Single-residue mutants of a nanobody against 2-C-methyl-D-erythritol 4-phosphate cytidylyltransferase

The starting design is a 119-residue nanobody modelled against loops, strands and a short helical stretch of 2-C-methyl-D-erythritol 4-phosphate cytidylyltransferase from Alteromonadales. Every structure and outcome here is computed, not measured. Residues are numbered sequentially along each chain, not by an antibody scheme.

Target: MKQVKIAAIVPAAGVGSRMQSALPKQYIKINQQTVLEHTLNKLLSVAAIEHIMVAISPDDMWFGELGINDEKITCTEGGAQRANTVLNALTLLKDQGVDWVLVHDAARPLVHSSDIELLIDRCLSSQTGGILASKVKDTIKQGGQFIEATVPRDALWQALTPQMFQVDLLFHALTNALNAGFIVTDEASAMEHAQHPVMLIAGRSDNIKITTPEDLILAEFYLSTTRSLETQ

Starting design: QWQLVESGGGLVQAGGSLRLSCTASGFLVSEKPMGWYRQTAGNEREWVAFILRDGSTHYADSVKGRFTISRDNAKNTVYLQMNSLKPEDTAVYYCATRPWEGLKVSLYWGQGTPVTVSS

Backbone model:
Amino acid sequence: MKQVKIAAIVPAAGVGSRMQSALPKQYIKINQQTVLEHTLNKLLSVAAIEHIMVAISPDDMWFGELGINDEKITCTEGGAQRANTVLNALTLLKDQGVDWVLVHDAARPLVHSSDIELLIDRCLSSQTGGILASKVKDTIKQGGQFIEATVPRDALWQALTPQMFQVDLLFHALTNALNAGFIVTDEASAMEHAQHPVMLIAGRSDNIKITTPEDLILAEFYLSTTRSLETQ
Amino acid sequence: QWQLVESGGGLVQAGGSLRLSCTASGFLVSEKPMGWYRQTAGNEREWVAFILRDGSTHYADSVKGRFTISRDNAKNTVYLQMNSLKPEDTAVYYCATRPWEGLKVSLYWGQGTPVTVSS
């Protein structure tokens, strides 16, 4: 009878180790809103997500200036690594009786709500974790200074976010990964290390992570196109 | 009861210097990230300089090399040394910190100290 409780975690504790910029990339503005605000708006548009927990650096001086008043949004203190940051949030979500969590990159403002809804539907119906992903389109080369090999791409996917898992399973997977010294690059890798099945859910390839100035230009184009259609 | 009191603002000629002070009560400046913001009439508040708990500093591009943020933990005070001032530095300067209240982060800032840079 009781509906499943679903929350989101947005790790946003990076304060700009990607250098040269005085401003962490999630706080760069596109169309008068920060990348982070755009990302949060996409998650807020999904009714199934009851709660959004944003994990920020203890030294973050920018988040409070955004003036976010939404009842669904709360903050937690980030840790030394992504895994610690997500674990801090999971601890609070476990205490709140949350069943499933989506972990979504702060720098992915372009995700479509329909992709998020598909991910949720697939994970709940199968009772199995999953991630948004897109099939690799380009030929992939393995090597260093010189090409070592062409990697067969027919079974290769680029991992995207959100990534959705049962709270208890992800909590234990991340805890075990940290104790074993395994470096977690995404939440799926911790689940794989714990030998849990993880589904690949095909999502849009324009769900890019903003990492370079060129990505900002592309994100601005996509956000302007969506805004024009909504105004129409 | 947290309080931030800014002082040291005033009128100065272009090329001159000012030192702003921000004295905190109710908390220790060593235990919070601290910063300076400024606001010109009719515009959004913009960040100027931050000093983090470990003492590292960050500056907006417009002030880098001219402004220096520092802190004196014994006096519970944060300073902004402003050198080579320009007319565009004219603003009300605010000292600020970001307290945690449960699961919410908020802005706490003082009343401000006005700075006018004449040409």

The binder's Pro33 (CDR1), Phe50, Leu52 and Arg53 (CDR2) and Arg98 (CDR3) gather around the target loop from Pro58 to Trp62. Framework Tyr37 and Arg45 meet target Glu65, and Trp47 rests on target Ala22. In CDR3, Trp100 and Leu103 to Val105 lie along the target strands carrying Ile56 and Ile73 to Glu77. Each mutant is made from the running best, initially this design, and compared with it.

1. L103Y, in CDR3, is level with the starting design by the score and is not kept. Leu103 lies against target Thr74 and forms a main-chain hydrogen bond with Cys75, whereas tyrosine contacts target Leu92 instead. The new contact may offset those given up.

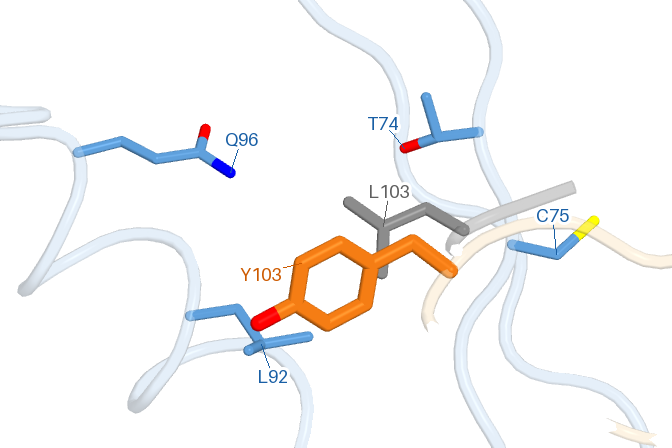
L103Y near target Thr74, Cys75 and Leu92, with the old side chain gray, the new one orange and target residues blue. Only one of the repeated predictions is pictured each time, with dashes for its possible hydrogen bonds; a bond that most other predictions lack is treated as absent in the text.

2. V105L, also in CDR3, leaves the score essentially unchanged, so valine stays. Val105 touches target Ile56 and Cys75, and leucine retains only Ile56. Binder Tyr37 moves its hydrogen bond from the target's Met61 backbone to Glu65, and binder His58 gains one to the backbone of target Ala22. These shifts appear to cancel.

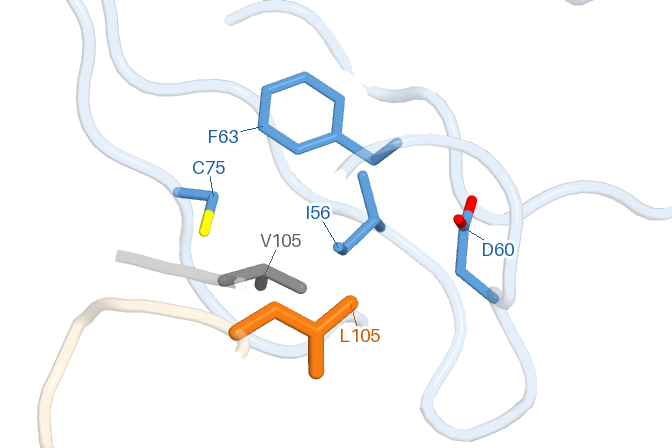
V105L beside target Ile56, Phe63 and Cys75.

3. L103T is superior by the score and becomes the running best. The smaller threonine gives up leucine's contact with target Thr74 and its hydrogen bond with Cys75, which it now only grazes. However, binder Val105 gains target Phe63, and binder Leu107 gains target Met61 and Glu65. The benefit may therefore come from how the rest of CDR3 settles.

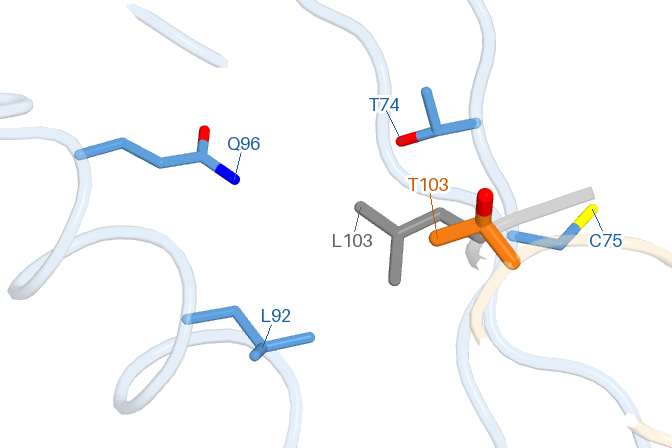
L103T with target Thr74, Cys75 and Leu92.

4. T97Y, at the base of CDR3, gives a mutant that is inferior by the score. Threonine and tyrosine alike make only marginal contact with target Met61. The ring adds no interaction, and the contacts do not explain the decline.

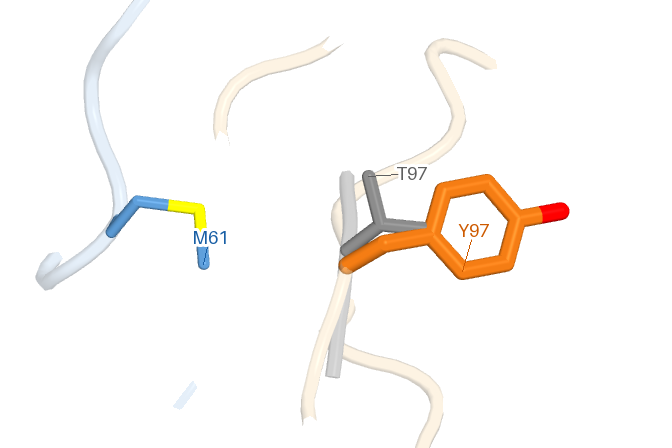
T97Y and target Met61.

5. G35L, in CDR1, is far inferior by the score. Gly35 sits just within reach of target Met61, and with leucine there the complex has no reliable predicted arrangement. A plausible reading is that the lack of a side chain leaves room that the methionine or neighboring binder residues need.

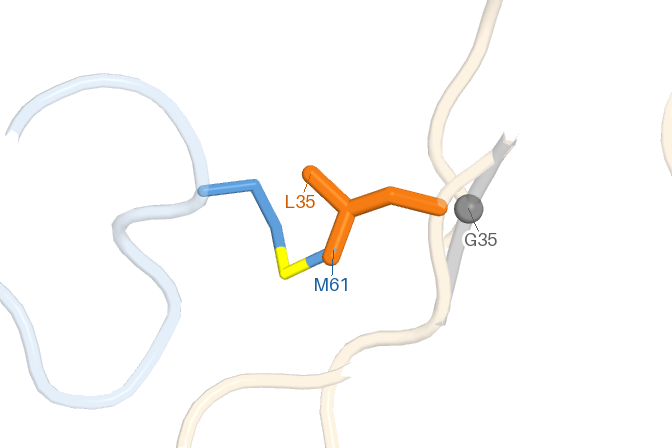
G35L overlaid on the pose of the running best, with target Met61.

6. With R98Y, in CDR3, the score is inferior to that of the running best. Arg98 now lies against target Ile56 and Asp60 and hydrogen-bonds to the backbone of Ser57, Pro58 and Asp60. Tyrosine replaces all this with packing against target Met61, and binder Leu107 loses target Glu65. A rigid ring seems a poor substitute for a flexible donor facing the loop's backbone.

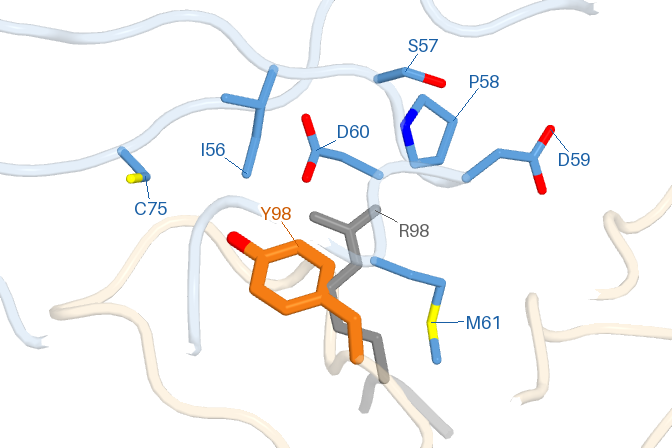
R98Y beside the target segment from Ile56 to Met61.

7. P33H, in CDR1, is inferior by a wide margin. Pro33 nestles against target Asp59 and Met61, whereas the histidine mutant cannot be placed on the target with confidence. The larger, polar ring may not fit here, and CDR1 may also miss proline's backbone restraint.

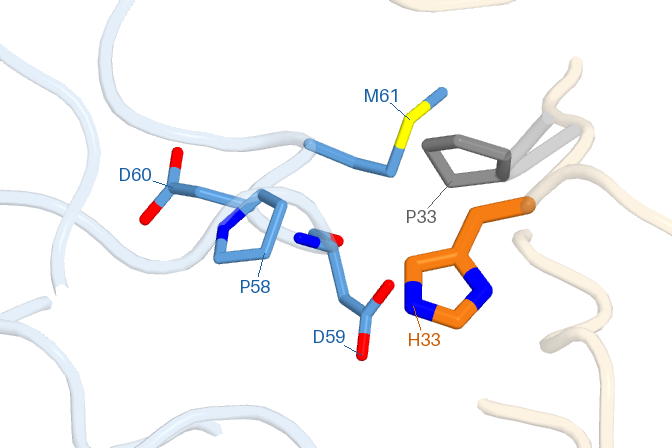
P33H with target Pro58, Asp59, Asp60 and Met61.

8. V105W is neither superior nor inferior by the score, and the running best stands. Valine contacts target Ile56, Phe63 and Cys75. Tryptophan leaves Cys75 but adds Met61, Gly64 and a hydrogen bond to the Asp60 backbone. Meanwhile binder Tyr37, Leu107 and Trp109 all lose their packing against target Glu65, so the indole's local gains seem to be paid for at the helix.

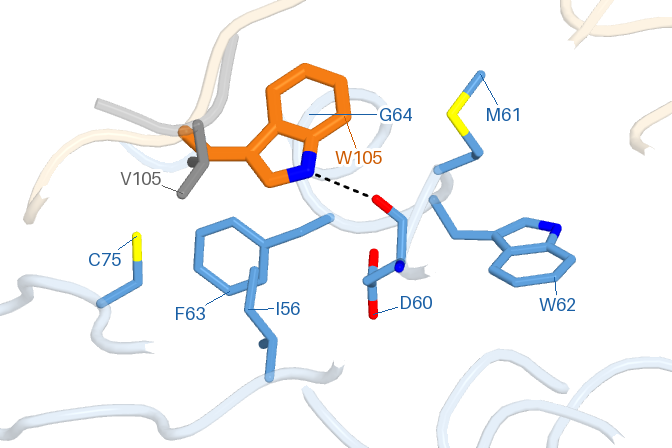
V105W among target Ile56, Asp60, Met61, Phe63, Gly64 and Cys75.

9. A96M, at the start of CDR3, proves far inferior by the score. Alanine only brushes target Met61, while methionine packs against it. Yet binder Tyr37 loses its hydrogen bond to the Met61 backbone, binder Leu107 loses Met61, and binder Trp47 loses target Trp62. The added bulk probably displaces the target loop from its other partners.

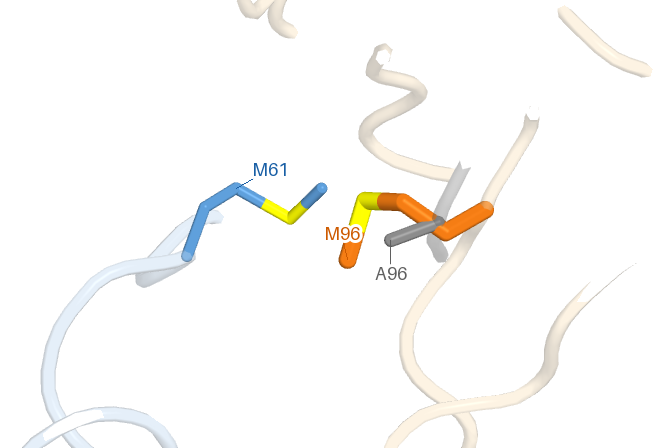
A96M and target Met61.

10. The score places R98K as inferior to the running best. Lysine keeps the positive charge, hydrogen-bonds to the backbone of target Ser57 and Pro58 and rests on Pro58. It lacks arginine's packing against Ile56 and Asp60 and its bond to the Asp60 backbone. New hydrogen bonds from binder His58 to target Gln20 and from binder Lys64 to target Ser21 do not compensate, which suggests that reaching Asp60 matters more than charge.

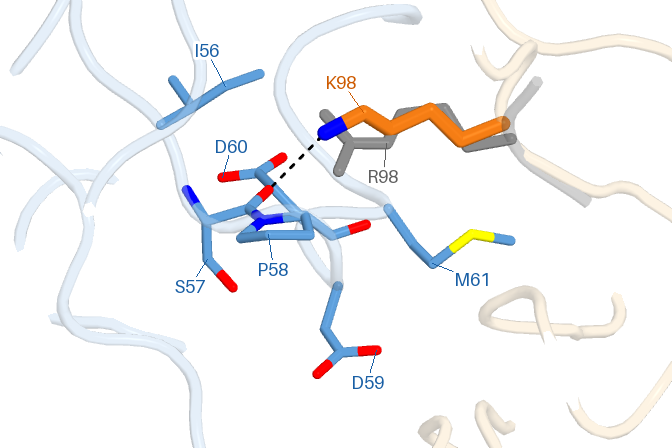
R98K with target Ile56, Ser57, Pro58 and Asp60.

11. F50Y, in CDR2, is inferior by the score. Either ring sits against target Met61 and Trp62, but in the mutant binder Trp47 and His58 no longer pack against Trp62. The added hydroxyl may disturb a close, largely nonpolar cluster around that target side chain.

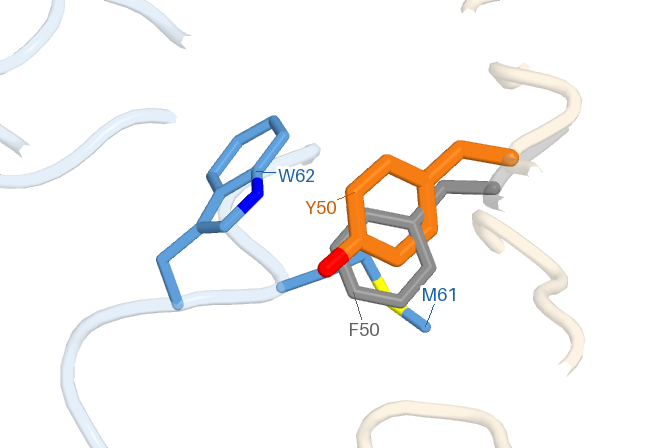
F50Y beside target Met61 and Trp62.

12. H58L, in CDR2, is far superior by the score and joins L103T in the running best. Histidine contacts target Trp62 and hydrogen-bonds to the backbone of target Ala22. Leucine keeps the Trp62 contact and forgoes the bond. No added contact accounts for the gain, but a nonpolar side chain plausibly suits the indole better and costs less to remove from water.

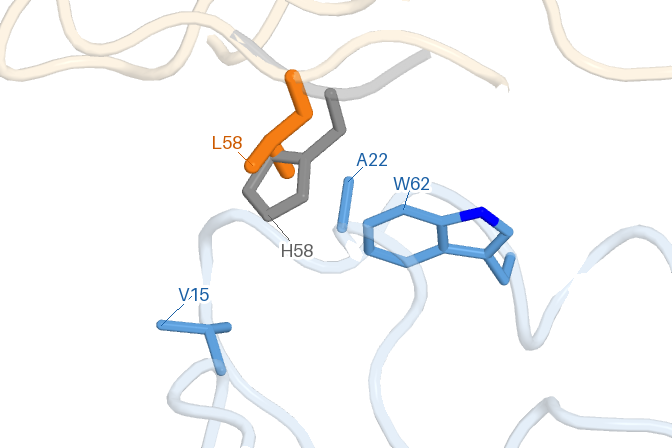
H58L with target Val15, Ala22 and Trp62.

13. R98N yields a superior score and is carried forward. In the Leu58 design, Arg98 engages only target Asp60, through packing and a hydrogen bond to its backbone. Asparagine keeps that bond with a short, neutral amide, perhaps at a lower cost in side-chain freedom. Tyrosine and lysine both lack this bond, although they are assessed with His58 still present.

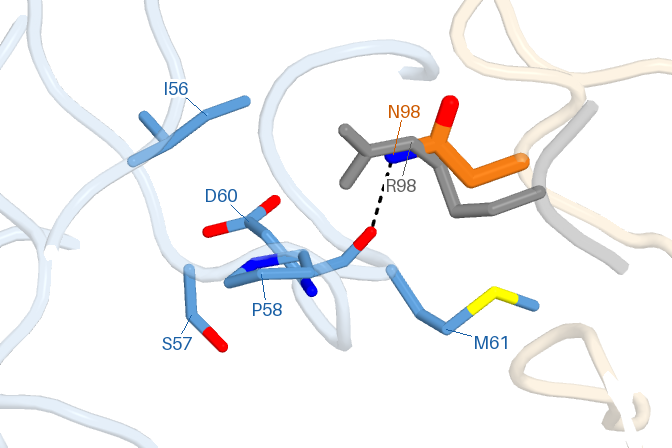
R98N near target Ile56, Pro58, Asp60 and Met61.

14. T103L, which restores the starting residue, ties with the running best by the score, and threonine is retained. By this stage Thr103 contacts target Thr74 and makes the main-chain hydrogen bond with Cys75, and leucine does the same. Binder Trp100 gains packing and a hydrogen bond at target Pro58, without evident benefit. Threonine's earlier advantage thus appears to depend on the surrounding sequence.

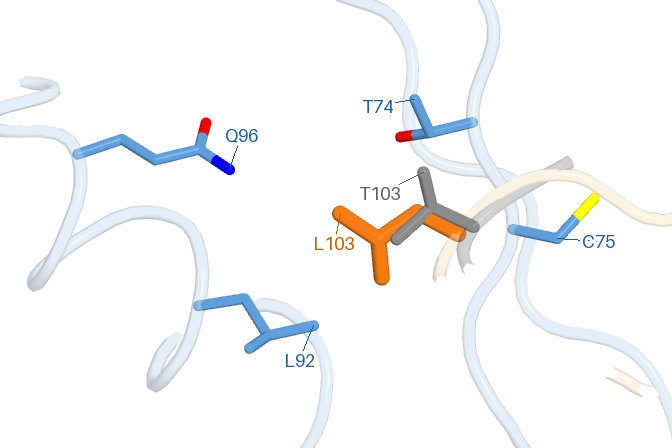
T103L beside target Thr74, Cys75 and Leu92.

15. L107H, in CDR3, comes out inferior by the score. Leucine spans target Met61, Gly64 and Glu65. Histidine keeps Gly64 and Glu65 and adds a hydrogen bond to the glutamate, but loses Met61. Nonpolar cover for the methionine seems worth more than the new polar bond.

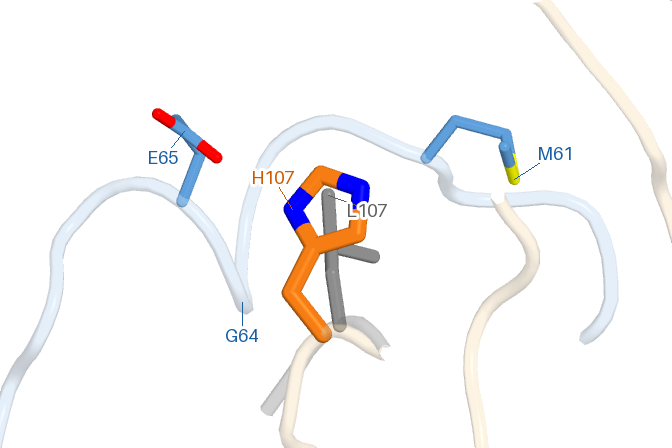
L107H with target Met61, Gly64 and Glu65.

16. By the score, P33K is far inferior. Lysine preserves proline's contacts with target Asp59 and Met61 and adds hydrogen bonds to the backbone of Pro58 and Asp60. However, binder Arg53 loses its packing against target Pro58 and Asp59, along with its backbone hydrogen bond to Asp59. The long, charged side chain may crowd or repel that arginine.

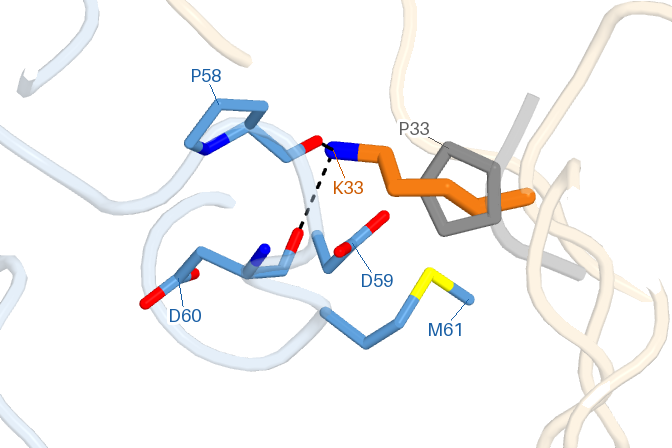
P33K beside the target loop from Pro58 to Met61.

17. The P33V mutant is inferior by the score. Valine touches target Asp59 and Met61 as proline does, while binder Leu58 loses a contact it has by now made with target Ala22. The penalty is milder than with histidine or lysine, consistent with a site that prefers a compact nonpolar residue, and proline's ring in particular.

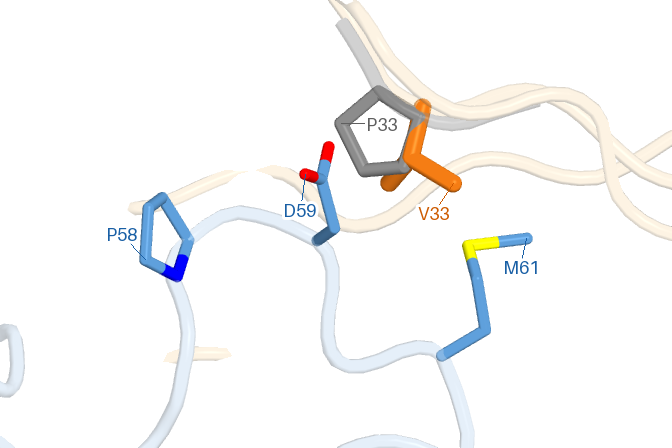
P33V with target Pro58, Asp59 and Met61.

The best design overall is mutant 13, which carries H58L, R98N and L103T. It is far superior to the starting design by the score, and its interface is predicted with confidence.

Final design: QWQLVESGGGLVQAGGSLRLSCTASGFLVSEKPMGWYRQTAGNEREWVAFILRDGSTLYADSVKGRFTISRDNAKNTVYLQMNSLKPEDTAVYYCATNPWEGTKVSLYWGQGTPVTVSS

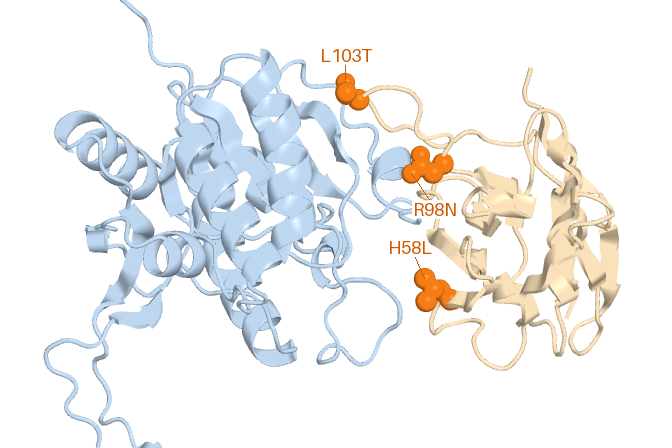
The final complex, with the target pale blue, the binder pale orange and the side chains that differ from the start as orange spheres.

The predictions favor a binder that encloses target Met61 and Trp62 in nonpolar side chains without crowding them. That means proline at binder position 33, phenylalanine at 50 and leucine at 58 and 107, with Gly35 and Ala96 left small. At position 98 they favor a hydrogen bond to the backbone of target Asp60, best supplied by asparagine among the residues tried. Positions 103 and 105, along the target strands, are more tolerant of changes in size.

The modelled interface also rests on binder residues that no edit tests. Arg53 and Glu44 form salt bridges with target Asp59 and Lys29, respectively, Tyr37 and Trp109 meet target Glu65, Trp47 adjoins target Trp62, and Trp100 and Lys104 lie along the strands.

The predictions disfavor added bulk at binder positions 33, 35, 96 and 97, tyrosine or lysine at 98, and the more polar side chains tried at 50, 58 and 107. Around this target loop, they generally favor preserving the existing packing over adding a hydrogen bond or contact at its expense.